# Designing an antibody against an XRE family transcriptional regulator

The target is a transcriptional regulator of the XRE family, or possibly one domain of it. The binder is an antibody Fv, with residues numbered sequentially along each chain.

Target sequence: MKTLDSKASAILTAIRSIFGLSEAELADLFNVQRTSVIGWREHGIPQSRQASVERVHDLALALQREVISSRIPEIVRTSDAWLDDRTILQTIRNEGAEAVYAYLHRLFAYGG

Starting design: VH: EVQLQESGPGLVKPSETLSLTCTVSGDIIGDLLYNWIRQPPGRALEWMGYISDTGNIKYSLSLRSRITISRDTSKNQYSLRLSSVTAADTAMYYCALGDKPTKAMGYWGQGTTVTVSS VL: DIVLTQSPSSLSASVGDRVTITCRASESVLKPVHDELHWFQQKPGKAPKLLIYLASKLQSGVPSRFSGSGSGTDFTLTISSLQPEDFATYYCQQVKSTPWTFGQGTKLEIK

Predicted structure:
Amino acid sequence: MKTLDSKASAILTAIRSIFGLSEAELADLFNVQRTSVIGWREHGIPQSRQASVERVHDLALALQREVISSRIPEIVRTSDAWLDDRTILQTIRNEGAEAVYAYLHRLFAYGG
Amino acid sequence: EVQLQESGPGLVKPSETLSLTCTVSGDIIGDLLYNWIRQPPGRALEWMGYISDTGNIKYSLSLRSRITISRDTSKNQYSLRLSSVTAADTAMYYCALGDKPTKAMGYWGQGTTVTVSS
Amino acid sequence: DIVLTQSPSSLSASVGDRVTITCRASESVLKPVHDELHWFQQKPGKAPKLLIYLASKLQSGVPSRFSGSGSGTDFTLTISSLQPEDFATYYCQQVKSTPWTFGQGTKLEIK
């Protein structure tokens, strides 16, 4: 059995669990192959990817604070006109987590 | 103050194309949806479609084969084209701006009547 | 298509009355965390005016006698004390999924 980088494995598992992703979907979210994610769990997240993974993790935690956890998989897969009829997951994949923060701030400002 | 004004022919012959332009004036900033809405005489409002500030388009399913919405950002205008019109397309036509996050249409034109008649 | 059914289709009321108008959706309009339903007022020959957005939020400039409530599929517009300027037709609209649709309208007349 290969050893794991405990920090990388924990962050990637949290993102996967909160968004309700398969390992293939987690890899797709970051525009990488599944084997890259396996390597990240074993050896750590590459420096060029650390900021983006951290931002997605922070986004997942922000959602978890605002809504019932069981609804998050549906929420991130729901398209919206604000996102040009894309989902949160598609927006992260195409534009990064920063593009979603404005959406979330507005979304939860209206709901109180 | 934001104002919208519809313009175009009030009379269109059957089978021809209805063409309207909405001119947007005043300072409006934000993520917007540029909508067309119609209302046949004495009937309910019908959403026709929108074009977004980034060019993304959605049409009502019943009109999808006949409708085109486009935007000219240099003139602060957006347009409606509806091909192959019939008497059923006789209505008051409104342009309206929606707030992209809520999709709520807070700004409307006065409306323009289009009659489809030989 | 989400069908919105308003009740009643028309009603008569007097200045000072409390009025409720209902809107029932054929399926939930919750997306993702807000009920995506708006209310409009329309006077003859005029464009609609937004009153309530996201089921319950009062649009800027709209009198506080207007309120919205409900969730999921059942929604209510309330006018707590009718004024002469409130006699109009009222529409609900869903924006949860395209095509966006309006209710058939409720005409509020002076008694």

The site includes a target loop carrying Asp80, Ala81, Trp82, Asp84 and Asp85, and a helical surface carrying Arg71, Ile75, Leu107 and Tyr110. All structures and binding outcomes here are computed rather than measured. Each design mutates the incumbent, the best design so far, and is compared with it.

1. Should light Lys57Asn be considered a downgrade from the starting design? No, it is predicted to be a lateral move. In CDR-L2, the lysine rests against target Tyr110 and hydrogen-bonds to its backbone, while the shorter asparagine only grazes target Gly111. Those lysine contacts seem dispensable, but the starting design remains the incumbent.

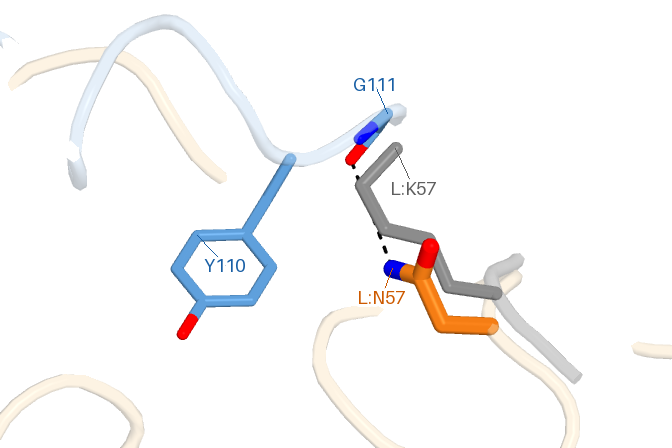
Light Lys57Asn near target Tyr110 and Gly111, with the old side chain gray, the new one orange and target residues blue. Each close-up shows one of several predicted models, with close polar atoms joined by dashes; the text counts only contacts that most of the models share.

2. Is heavy Leu33Ile an improvement or a regression? A predicted regression. This CDR-H1 leucine only brushes target Ala81, yet with isoleucine the complex cannot be placed reliably. The contacts leave the decline unexplained.

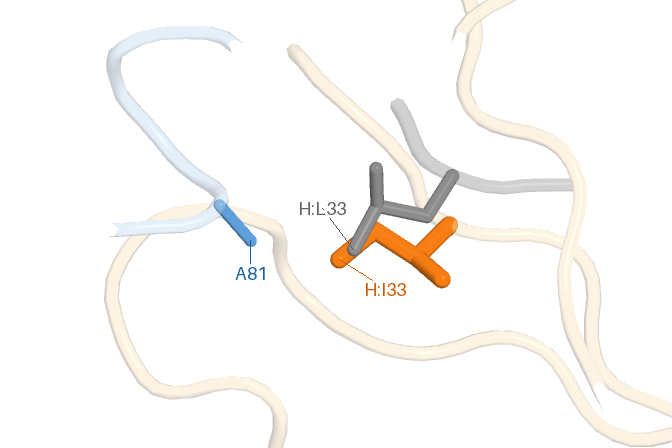
Heavy Leu33Ile beside target Ala81.

3. If we introduce light Pro32Ile, should we expect the binder to improve? Yes, improvement is expected, and this design becomes the incumbent. The CDR-L1 isoleucine keeps proline's backbone hydrogen bond to target Arg71 and its contacts with Ile75 and Leu107, and also reaches Tyr103. It probably fills this greasy patch more fully. Elsewhere, light Lys31 gains a salt bridge to target Asp80, and heavy Pro101 meets target Tyr110 as light Leu54 leaves it.

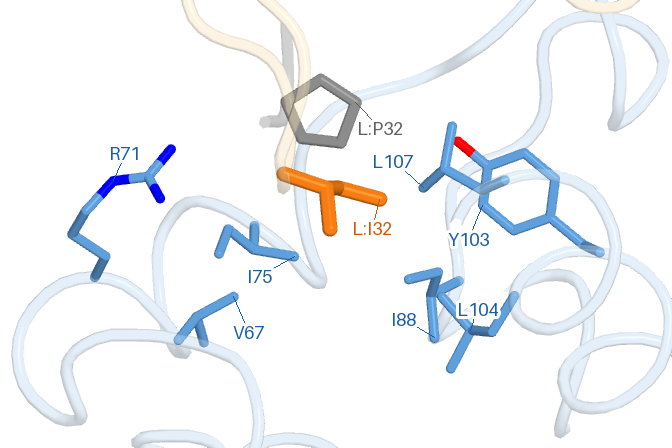
Light Pro32Ile among target Arg71, Ile75, Tyr103 and Leu107.

4. Is heavy Lys58Arg going to bind the target worse? No, about equally in the model, so lysine stays. Both long, positive side chains lie against target Asp85 from CDR-H2, and arginine adds nothing new.

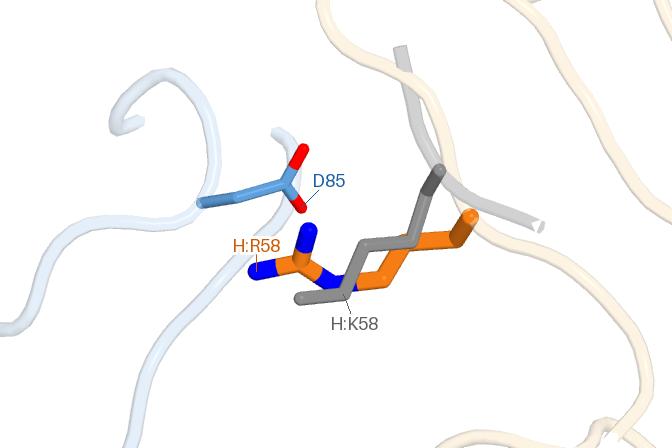
Heavy Lys58Arg beside target Asp85.

5. If you tried heavy Tyr50Val, what would you anticipate? A decline in predicted binding. The CDR-H2 tyrosine hydrogen-bonds to target Asp85, whereas valine, short and lacking a hydroxyl, makes no lasting contact. Heavy Asn56 also loses its bond to Asp85, suggesting that tyrosine supports a small polar network.

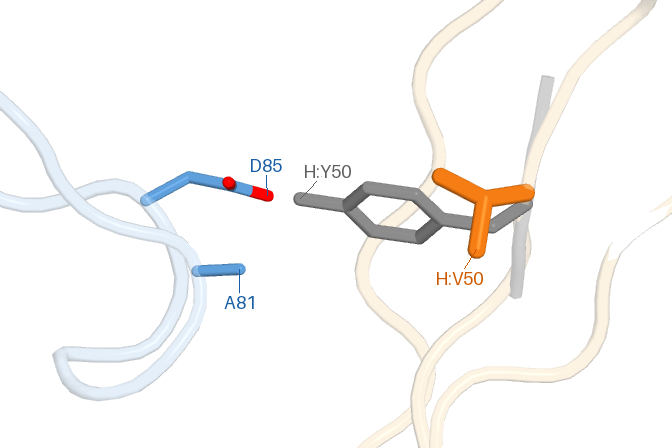
Heavy Tyr50Val near target Ala81 and Asp85.

6. How does heavy Lys103Gln fare against the incumbent? About equally in the prediction, and it is not kept. Glutamine at this CDR-H3 position still touches target Ala81 but gives up the salt bridge to Asp80. Other shifts may compensate: light Glu36, for example, no longer sits near the similarly negative Asp80.

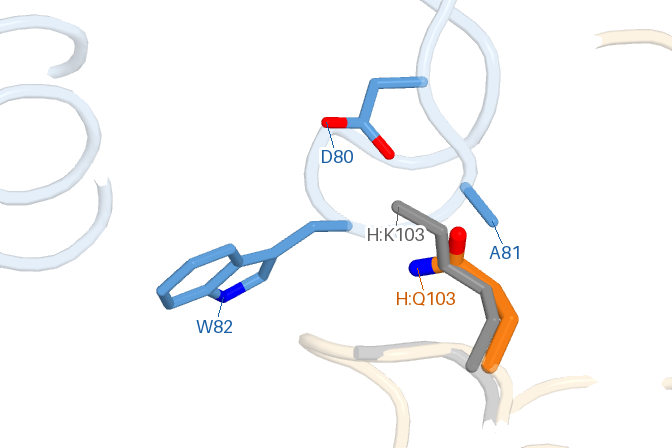
Heavy Lys103Gln near target Asp80, Ala81 and Trp82.

7. Should heavy Leu33Arg count as a downgrade? Yes, a large predicted one. Leucine sits against target Ala81 in the incumbent, and arginine yields no trustworthy arrangement of the complex. Since isoleucine also loses ground, the position may need leucine's particular shape, though the uncertain structures cannot confirm it.

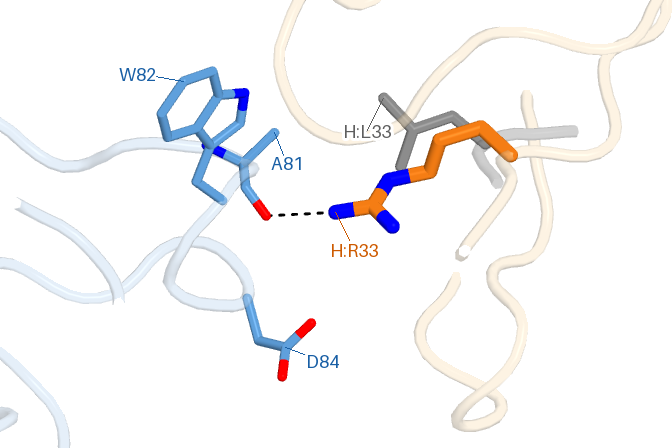
Heavy Leu33Arg near target Ala81, Trp82 and Asp84.

8. Is heavy Lys103Tyr a step forward or back? A step back, as modelled. Tyrosine keeps the contact with target Ala81 and trades the Asp80 salt bridge for hydrogen bonds to Asp80 and the Ala81 backbone. Glutamine sheds the charge without a penalty, so the rigid, bulky ring is the likelier problem.

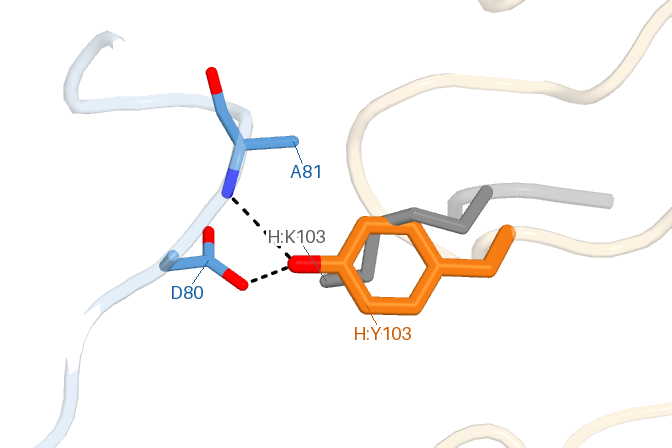
Heavy Lys103Tyr beside target Asp80 and Ala81.

9. Should we expect heavy Asp31Tyr to help? No, expect no meaningful change, so aspartate stays. In the incumbent, this CDR-H1 residue touches target Trp82 and forms a salt bridge with Arg106. Tyrosine keeps only the Trp82 contact, so either the bridge contributes little or the ring makes up for it.

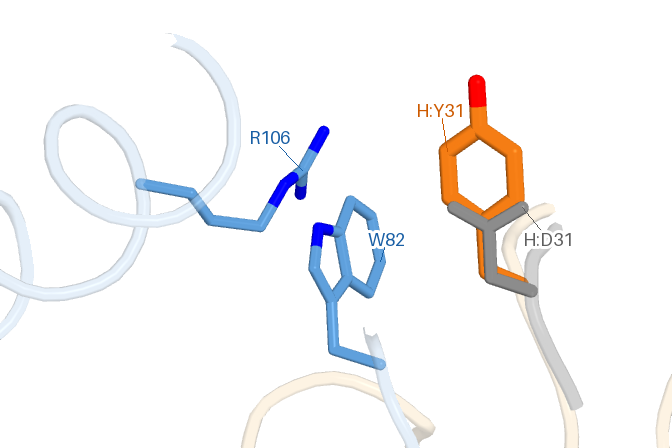
Heavy Asp31Tyr near target Trp82 and Arg106.

10. Will heavy Asp99Glu bind worse? No, predicted binding is about the same, and the incumbent stands. The CDR-H3 aspartate hydrogen-bonds to target Tyr110, while the longer glutamate finds no consistent partner. Light Leu54 regains Tyr110, perhaps offsetting this and other losses, including light Lys31's salt bridge to target Asp80.

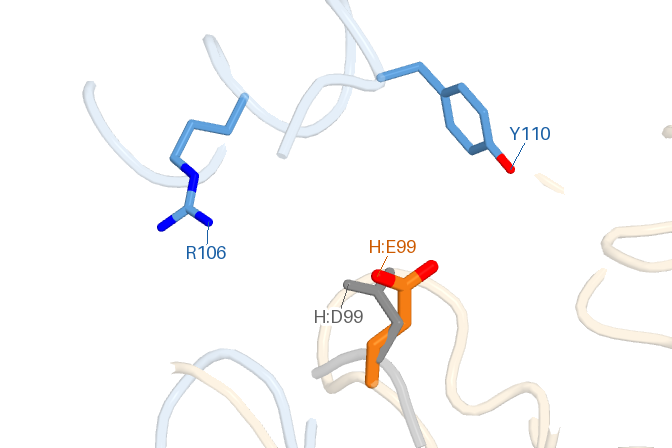
Heavy Asp99Glu near target Arg106 and Tyr110.

11. What would you anticipate from heavy Ser52His? A computed decline. The CDR-H2 serine hardly reaches target Asp84, while histidine presses against it and hydrogen-bonds to the Ala81 backbone. However, heavy Asp31 loses target Trp82 and light Lys31 loses target Thr78. The larger ring may nudge the partners out of alignment.

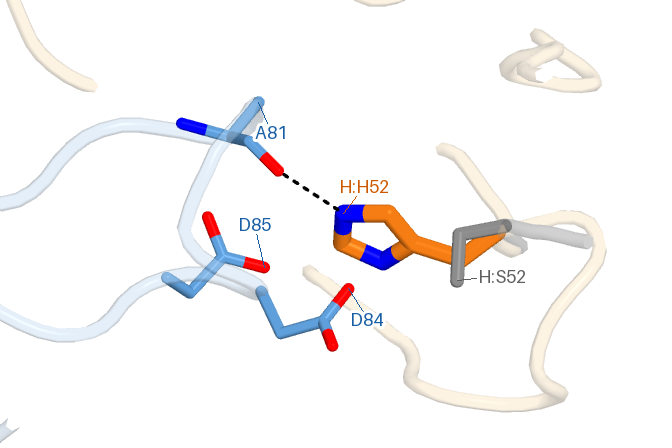
Heavy Ser52His near target Ala81, Asp84 and Asp85.

12. How does heavy Thr54Asp compare with the incumbent? It is predicted to fare worse. The CDR-H2 threonine hydrogen-bonds to target Asp84, and aspartate replaces that bond with a meeting of negative charges. Repulsion plausibly also explains why heavy Asn56 and Lys58 lose contacts along the same acidic loop.

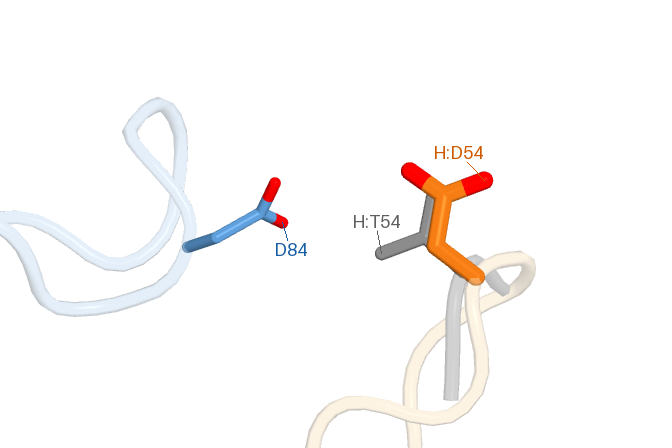
Heavy Thr54Asp beside target Asp84.

13. Would light Ile32Asn be a downgrade? Yes, a large one in the model. Asparagine keeps the backbone bond to target Arg71, still touches Ile75 and Leu107, and swaps nonpolar contact with Tyr103 for a hydrogen bond. That bond probably cannot repay the cost of burying an amide in a greasy patch. Heavy Pro101 and light Leu30 also lose contacts.

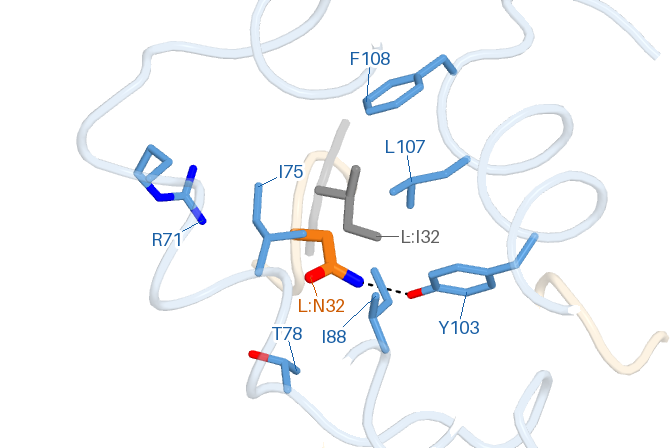
Light Ile32Asn among target Arg71, Ile75, Tyr103 and Leu107.

14. Is heavy Pro101Ile an improvement or a regression? A predicted improvement, and the new incumbent. From CDR-H3, proline touches target Trp82 and Tyr110, while isoleucine keeps both and adds Tyr103, Arg106 and Leu107. Light Tyr53 and Leu54 also settle against Tyr110. The larger hydrophobic side chain appears to fill space that proline leaves open.

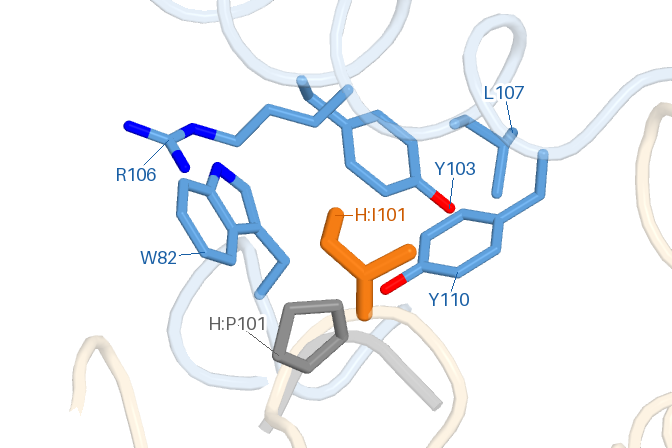
Heavy Pro101Ile among target Trp82, Tyr103, Arg106, Leu107 and Tyr110.

15. If we introduce heavy Ile101Met, should binding improve? No, little change is expected, so isoleucine stays. Methionine touches the same target residues, suggesting that this pocket responds more to nonpolar bulk than to exact shape.

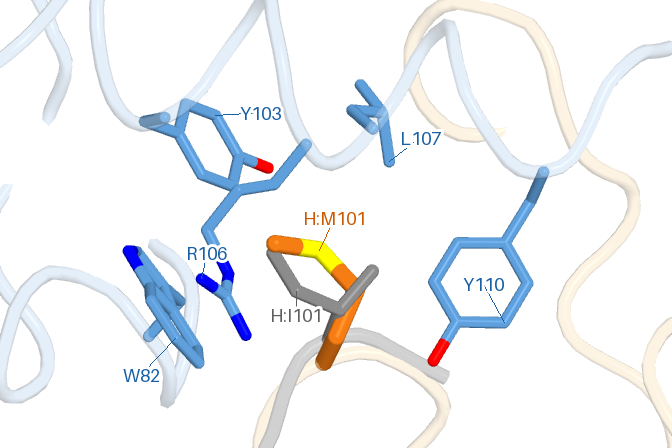
Heavy Ile101Met among target Trp82, Tyr103, Arg106, Leu107 and Tyr110.

16. Is heavy Lys100Ile going to bind worse? Yes, the prediction is worse. Isoleucine preserves this CDR-H3 lysine's contacts with target Ala81 and Trp82 but cannot form its salt bridge to Asp84. Heavy Asp31 also loses Trp82. The missing charge is the likeliest cause.

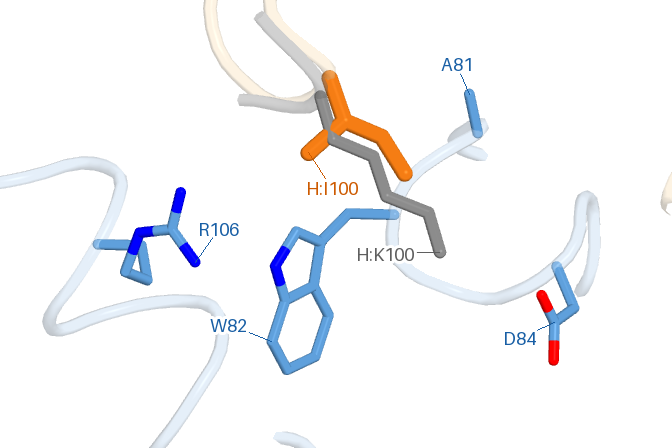
Heavy Lys100Ile near target Ala81, Trp82, Asp84 and Arg106.

The best design overall carries light Pro32Ile and heavy Pro101Ile. It is predicted to bind far better than the starting design, with a confidently modelled interface.

Final design: VH: EVQLQESGPGLVKPSETLSLTCTVSGDIIGDLLYNWIRQPPGRALEWMGYISDTGNIKYSLSLRSRITISRDTSKNQYSLRLSSVTAADTAMYYCALGDKITKAMGYWGQGTTVTVSS VL: DIVLTQSPSSLSASVGDRVTITCRASESVLKIVHDELHWFQQKPGKAPKLLIYLASKLQSGVPSRFSGSGSGTDFTLTISSLQPEDFATYYCQQVKSTPWTFGQGTKLEIK

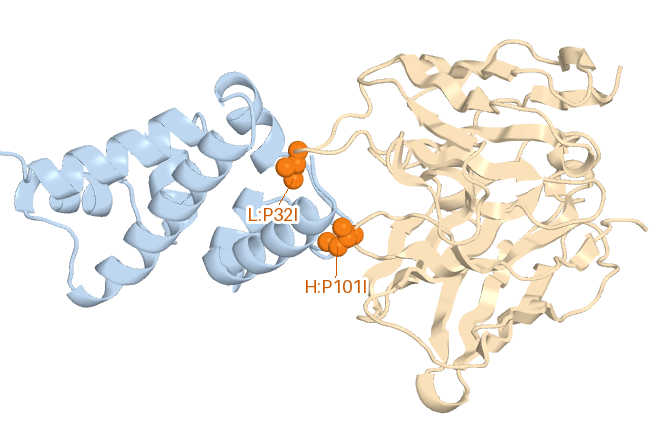
The final complex, with the target pale blue, the binder pale orange and side chains that differ from the start as orange spheres.

So what does this target want? On its hydrophobic surface, the predictions favor substantial nonpolar side chains: isoleucine at light 32 against target Ile75, Tyr103 and Leu107, and isoleucine or methionine at heavy 101 between target Trp82 and Tyr110. Along its acidic loop, they favor hydrogen-bond donors and a well-placed positive charge: heavy Tyr50 for target Asp85, and heavy Thr54 and Lys100 for target Asp84. They also favor keeping leucine at heavy 33 and a small residue at heavy 52.

The substitutions tried at light 57 and heavy 31, 58 and 99 make little predicted difference, as does glutamine at heavy 103. The predictions argue against a polar side chain at light 32, a negative charge facing target Asp84, and bulky rings at heavy 52 or 103, even when they bring new hydrogen bonds.